User: The target is a RelE/ParE family toxin from a type II toxin-antitoxin system in Ignavibacteria, and the binder is an antibody Fv.

Target: MHKIEILASADKALKKINPKDRALIAGEINKLSKNPRPYGYKKLKGTKFYRIRIGNFRVIYQINNKKLLVLVVRIAHRKEVYKK

Starting design: VH: QVQLLESGGKLVKPGGSLRLSCAASGFSVNDYMMIWIRQAPGKGLEWISYIIPVLNIIIYADSLMGRFTISRDNAKNSLYLQMNSLRTEDTAVYYCARFDFIELPDGRPTIALGHWGQGTLVTVSS VL: DIVMTQSPLSLPVTPGEPASISCRSSQSLLDSNGDNLLEWYLQKPGQSPQLLIYLASNRFSGVPDRFSGSGSGTDFTLKISRVEAEDAGVYYCMQIDSDQITFGGGTKVEIK

This is the structural model for those sequences.
């Protein structure tokens, strides 16, 4: 099982999301501990990042198999996820 | 067969403490957003707190001023509400409830508060 | 906090007739996905509340089609097309658009 860690900026973004979407997003993040490449995942071309979708939201994360770690780096609405 | 059963409600003096339990069956408390709601006699519904167990997200009603603590015990598959510094205005039936996961016709997920316990009465009186 | 205002406070209804209940929020409940984060409940006498409608207009599993929800933003309506005796009770709206979850004050539907 992979340990889940969340960058402070992603945690801060999650705190601004309504309770419904927050609950859905948190549930999908938790599933990454058992399977870091779940159904519907995508590896972002030319990067070390992976992405899952929850409604109109995207969770961007990295997988470190040596440390058995999933690091959540960004949580954003699909319109906003790639601006930076 | 999702079921929620609250227990622990009783008569308590002002300033006292009380711990309520919500025993869950048919699902794991660790997998669902769960919520405490109360109803004073003859009054409407008032939200107390919710927990999203994944990532330990816990939010309280601002009006409680830190007097209540929500928690869970995965081994007993139960949700708890620890109530401290009780006041007469805390007299109410206390409900636990669970949000259901729902797939909309267009395939998008959502949640809705679909399962409620029967409630347990807390009376705070001299 | 988002204030939820229901009207009327009490609604006597003859069986077979329609009923309409209003819920207004102090700010929009429309989220970034275009969903209205409002639910409707019925609390029958002596019972726990039960979910009727979620996302303002979707009937929950097992809820009869005589119940319908409508509205968007700040103004929402629950309609019962033909009231039955078992529909008596107090109806509540609730918002989950903010972390401070709030309910309307309730509308008591009484069968005449």
């Amino acid at each position: 099982m992979h340990k889940i860690e969340i960058l402070a900026s992603a945690d801060k973004a999650l705190k601004k999301i309504n309770p419904k979407d927050r609950a859905l997003i948190a549930g999908e993040i938790n599933k990454l501990s058992k399977n870091p490449r779940p159904y519907g995942y995508k590896k972002l071309k030319g990067t070390k990042f992976y992405r899952i979708r929850i409604g109109n939201f995207r969770v961007i994360y990295q997988i470190n198999n040596k440390k058995l770690l999933v690091l959540v780096v960004r949580i954003a609405h699909r319109k906003e996820v790639y601006k930076k | 067969q999702v079921q929620l059963l609250e227990s622990g409600g009783k008569l308590v003096k002002p300033g006292g403490s009380l711990r309520l339990s919500c025993a869950a069956s048919g699902f794991s408390v660790n997998d669902y957003m769960m919520i405490w709601i109360r109803q004073a006699p003859g009054k409407g519904l008032e939200w107390i707190s919710y927990i999203i167990p994944v990532l330990n997200i816990i939010i309280y009603a601002d009006s409680l001023m830190g007097r209540f603590t929500i928690s869970r015990d995965n081994a007993k598959n139960s949700l708890y509400l620890q109530m401290n510094s009780l006041r007469t205005e805390d007299t109410a039936v206390y409900y636990c409830a669970r949000f259901d996961f729902i797939e909309l016709p267009d395939g998008r997920p959502t949640i809705a508060l679909g399962h409620w316990g029967q409630g347990t009465l807390v009376t705070v009186s001299s | 906090d988002i204030v939820m205002t229901q009207s009327p406070l009490s609604l006597p209804v003859t069986p077979g007739e329609p009923a309409s209940i209003s819920c207004r929020s102090s700010q929009s409940l429309l989220d970034s996905n275009g969903d209205n984060l409002l639910e409707w409940y019925l609390q029958k006498p002596g019972q726990s509340p039960q979910l009727l409608i979620y996302l303002a207009s979707n009937r929950f599993s097992g809820v009869p089609d005589r119940f319908s929800g409508s509205g968007s933003g700040t103004d929402f309506t629950l309609k019962i097309s033909r009231v039955e005796a078992e529909d008596a009770g107090v109806y509540y709206c609730m918002q989950i658009d903010s972390d401070q979850i709030t309910f309307g004050g309730g509308t008591k539907v009484e069968i005449k």

How does this design sit?

Expert: Structures and outcomes here are all computed predictions, with no lab measurement behind them. Binder residues are marked HC (heavy chain) or LC (light chain), and numbering is sequential along each chain.

The Fv lies against a mostly helical surface. HC M33, I52, V54, L55, F101, P109 and I111 cover a nonpolar patch around target A23, L24 and A26. Target K20 forms salt bridges with LC D31 and D35, while target R22 pairs with LC D99 and hydrogen-bonds to HC Y50. This design is the template until a better candidate replaces it.

User: What does HC M33->I + HC I111->W do?

Expert: Predicted affinity is much lower. In the template, HC M33 rests on target A23, and HC I111 on target K20 and L24. The candidate has no reliable pose. Tryptophan may crowd the helix, but the two swaps cannot be separated.

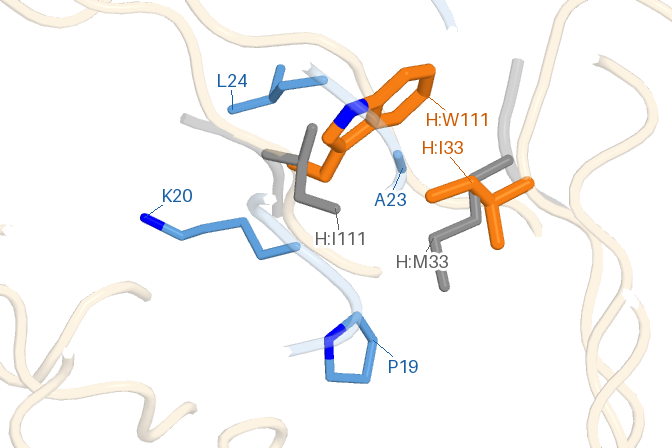
HC M33->I + HC I111->W near target K20, A23 and L24, with old side chains gray, new ones orange and target residues blue. The close-ups each come from a single predicted structure, whose polar contacts are dashed; the text goes by what most predictions agree on, which may be fewer bonds.

User: And LC I96->L + LC S98->L + LC D99->S?

Expert: The calculation strongly disfavors it and cannot place it with confidence. LC I96 and S98 only graze the target, whereas LC D99 pairs with target R22. Serine cannot supply that charge, a plausible but unisolated cause.

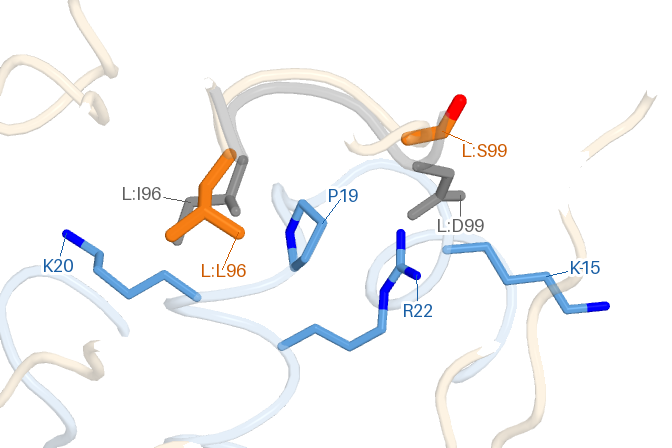
LC D99->S + LC I96->L, laid onto the template's pose, near target P19, K20 and R22.

User: What about LC N33->P?

Expert: It is a poorer predicted binder. LC N33 hydrogen-bonds to target D21 and N56, while proline merely brushes the latter. Losing the amide that serves this polar patch probably explains the drop.

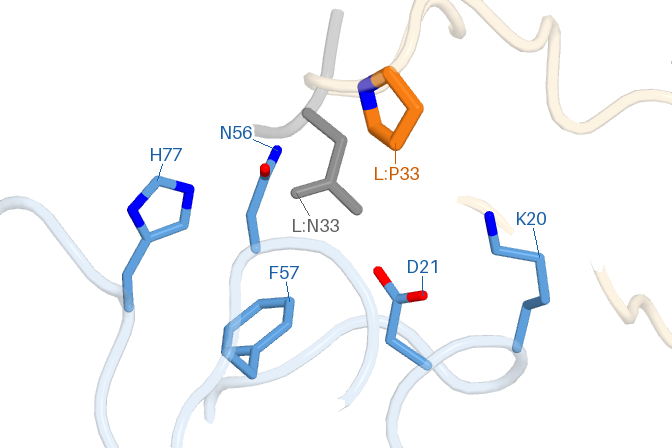
LC N33->P beside target D21, N56 and F57.

User: How does HC T110->I fare?

Expert: Predicted affinity falls sharply. HC T110 only skims target K20 and L24, yet isoleucine leaves no dependable pose. Such light contacts do not explain the loss.

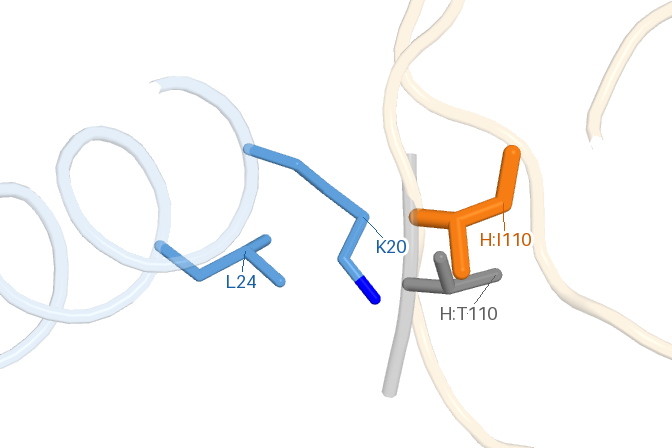
HC T110->I with target K20 and L24.

User: And HC T110->F?

Expert: This too is heavily disfavored by the calculation, again without a trustworthy pose. Both replacements are larger and lack a hydroxyl, so threonine's size or polarity may support the shape of HC CDR3.

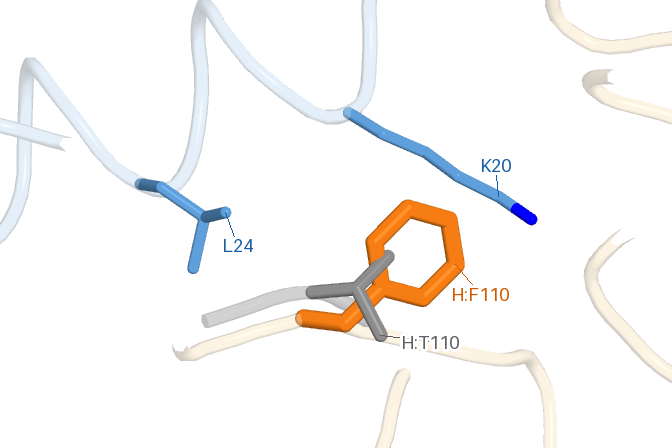
HC T110->F with target K20 and L24.

User: What happens with HC S28->N + LC D97->E?

Expert: Predicted affinity is higher, and this candidate becomes the template. HC position 28 has no consistent target contact before or after, and LC E97 grazes target N18 and P19 just as aspartate does. Elsewhere, HC I57 gains packing against target L14, but the swapped residues' own contacts do not explain the gain.

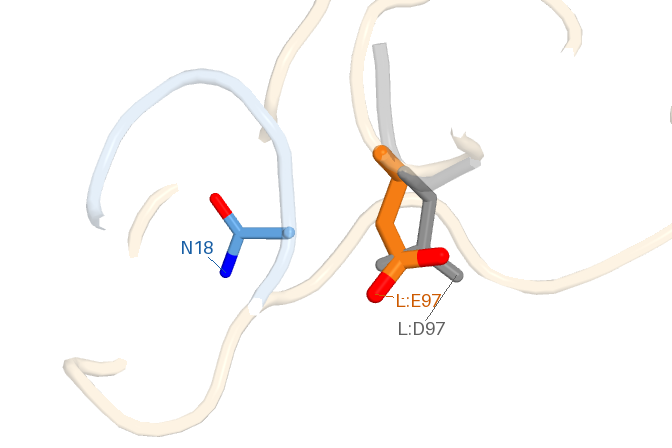
LC D97->E near target N18.

User: What about HC I111->P + LC S32->A?

Expert: That makes a far poorer predicted binder, with no reliable placement. In the template, HC I111 lies against target K20, A23 and L24, while LC S32 makes only glancing contacts. Proline could remove that packing and distort the loop, though its effect is not isolated.

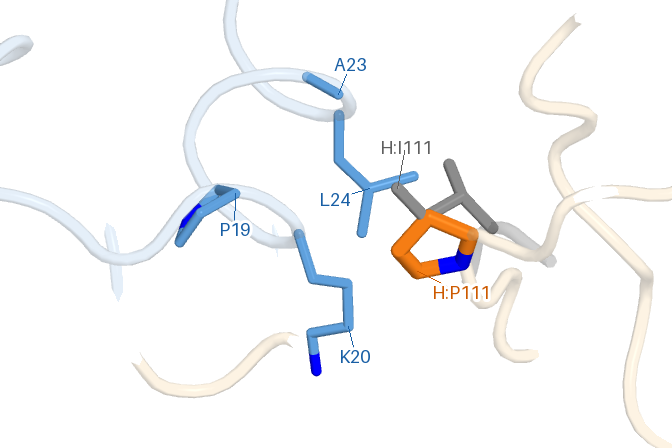
HC I111->P, laid onto the template's pose, near target K20, A23 and L24.

User: And LC D99->W?

Expert: Predicted affinity is much lower. The salt bridge to target R22 gives way to faint contacts with target K15, P19 and R22. New contacts appear elsewhere, including HC I59 on target R22, but HC M33 loses target A23 and HC I111 loses target L24. This single swap suggests that a small acid suits the arginine far better than a bulky aromatic ring.

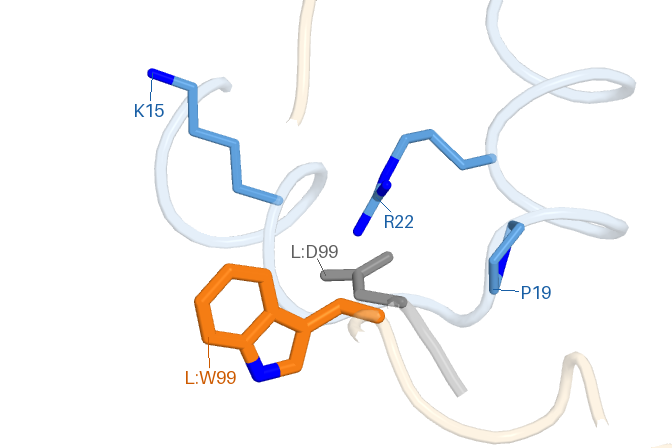
LC D99->W near target K15, P19 and R22.

User: What does HC F101->L + HC I111->E + LC D31->N give?

Expert: It is strongly disfavored by the calculation, and the pose changes. Both HC positions leave target L24 for L7, with HC E111 also hydrogen-bonding to target S9 and pairing with target R74. LC position 31 loses its salt bridge to target K20. Adding charge at a nonpolar contact while removing a useful charge may undermine the original fit.

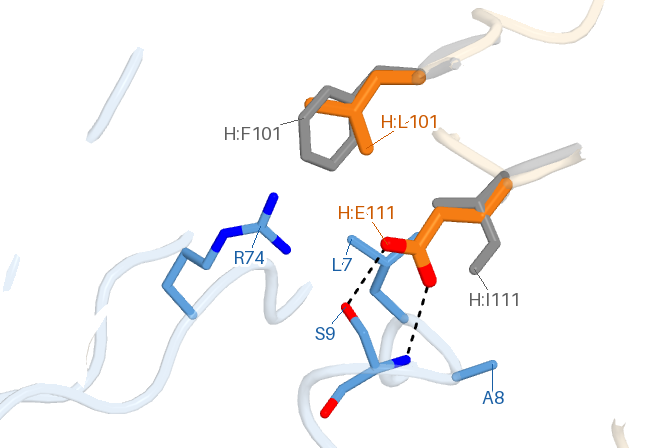
HC I111->E + HC F101->L, with the old binder laid onto the new pose, near target L7, S9 and R74.

User: How about HC V54->A?

Expert: It is a better predicted binder and becomes the template. Alanine keeps valine's contacts with target A26 and N30. Meanwhile, the LC S32 backbone gains a hydrogen bond to target H77, and HC I57 loses its packing on target L14. The smaller side chain may let the Fv settle more comfortably against the helix.

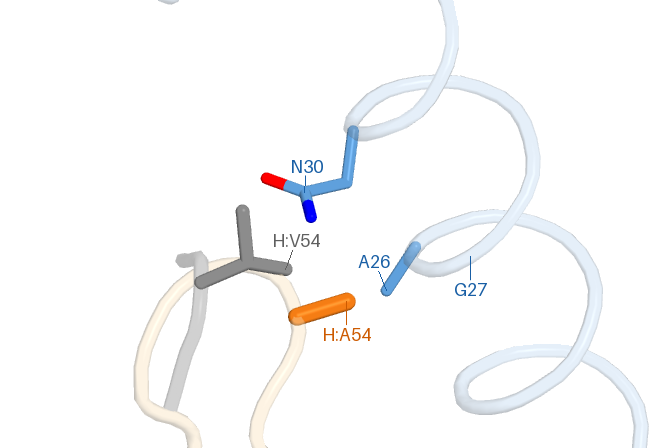
HC V54->A beside target A26, G27 and N30.

User: And HC Y50->M + HC P109->M + LC I96->F?

Expert: Predicted affinity drops steeply. HC M50 still meets target P19 but lacks tyrosine's hydrogen bond to target R22. HC M109 scarcely reaches target L24, and packing at LC position 96 shifts from target P19 to K20. Hydrogen bonds from LC S32 and N33 to target H77 and D21 also vanish, so several losses may contribute.

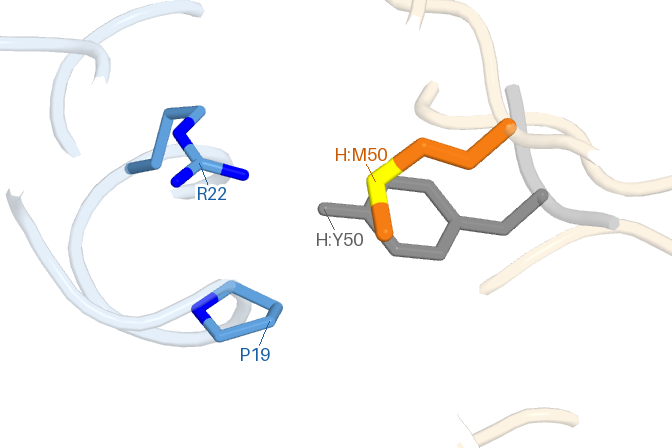
HC Y50->M with target P19 and R22.

User: What about LC D35->W?

Expert: The calculation disfavors it. Tryptophan lies against target K20 but gives up aspartate's salt bridge, and LC S32 loses its bond to target H77. Packing on this lysine apparently does not replace pairing with its charge.

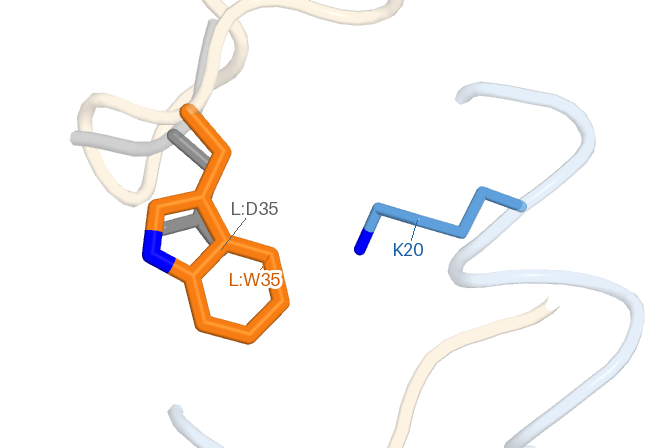
LC D35->W beside target K20.

User: How does HC I57->H + HC P109->V fare?

Expert: It is a much poorer predicted binder. HC H57 retains target R22, adds packing on target L14 and K15, and hydrogen-bonds to target D11. HC V109 keeps target L24, and HC D31 gains a bond to target N30. However, HC A54, HC L55 and LC S32 lose target A26, I29 and H77, respectively. These mixed changes do not readily explain so large a drop.

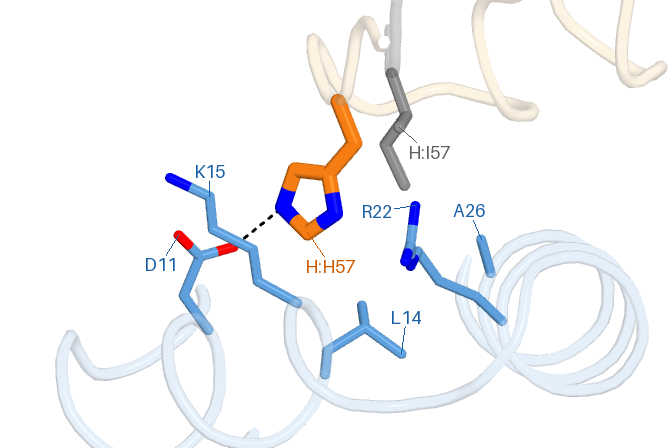
HC I57->H among target D11, L14, K15 and R22.

User: And HC Y50->A + HC P109->G?

Expert: Predicted affinity is far lower, and no convincing pose emerges. Alanine removes the ring and hydroxyl that meet target P19 and R22. Glycine removes the side chain resting on target L24 and may loosen the loop. Either swap could be responsible.

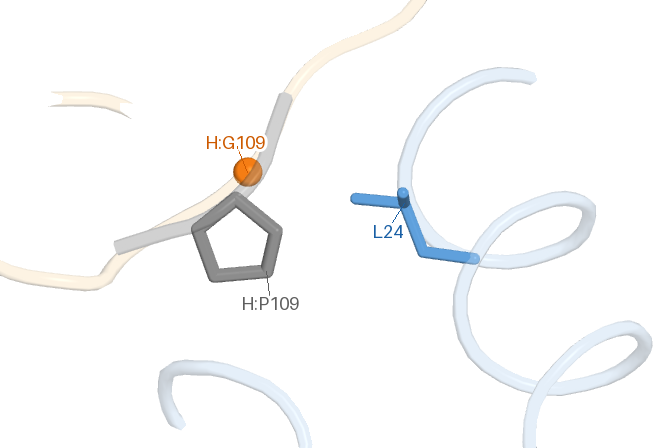
HC P109->G near target L24.

User: What about HC I52->T + HC P109->K + LC S98->Q?

Expert: The calculation favors it, making it the new template. HC K109 keeps the packing on target L24 and adds a salt bridge to target E28, though it also approaches the positive target K31. HC T52 retains target R22 but loses A23, and LC Q98 still only grazes target P19.

Nearby, HC P53 settles on target A26 and G27, and HC D31 hydrogen-bonds to target N30. HC A54, HC L55 and LC S32 lose target A26, I6 and H77, respectively. Lysine's nonpolar stem and charged tip seem well suited here, but no swap can take sole credit.

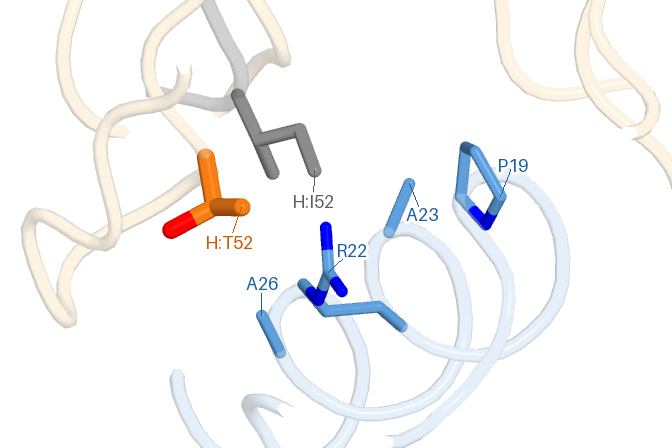
HC I52->T near target R22, A23 and A26.

User: Which design is best overall?

Expert: The current template, a far better predicted binder than the start, with a confidently modelled interface. It carries HC S28->N + HC I52->T + HC V54->A + HC P109->K + LC D97->E + LC S98->Q.

Final design: VH: QVQLLESGGKLVKPGGSLRLSCAASGFNVNDYMMIWIRQAPGKGLEWISYITPALNIIIYADSLMGRFTISRDNAKNSLYLQMNSLRTEDTAVYYCARFDFIELPDGRKTIALGHWGQGTLVTVSS VL: DIVMTQSPLSLPVTPGEPASISCRSSQSLLDSNGDNLLEWYLQKPGQSPQLLIYLASNRFSGVPDRFSGSGSGTDFTLKISRVEAEDAGVYYCMQIEQDQITFGGGTKVEIK

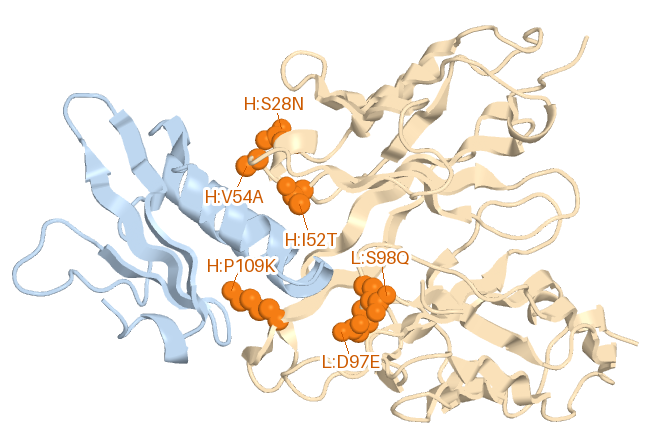
The whole final complex, with the target pale blue, the binder pale orange and side chains that differ from the start as orange spheres.

User: What does this target want from a binder?

Expert: The predictions favor acids facing its basic residues: LC D31 and D35 at target K20, and LC D99 at target R22. They also favor keeping hydrogen-bonding side chains, with HC Y50 at target R22 and LC N33 at target N56. Nonpolar HC M33, F101 and I111 cover target A23 and L24, and a small alanine suits HC position 54. Lysine at HC position 109 can reach target E28, though its support comes only from a combined candidate.

The predictions argue against trading salt bridges for aromatic bulk, putting proline at LC N33, or replacing HC T110 with larger nonpolar residues. Every candidate altering HC Y50 or I111 is also strongly disfavored, although always alongside other swaps.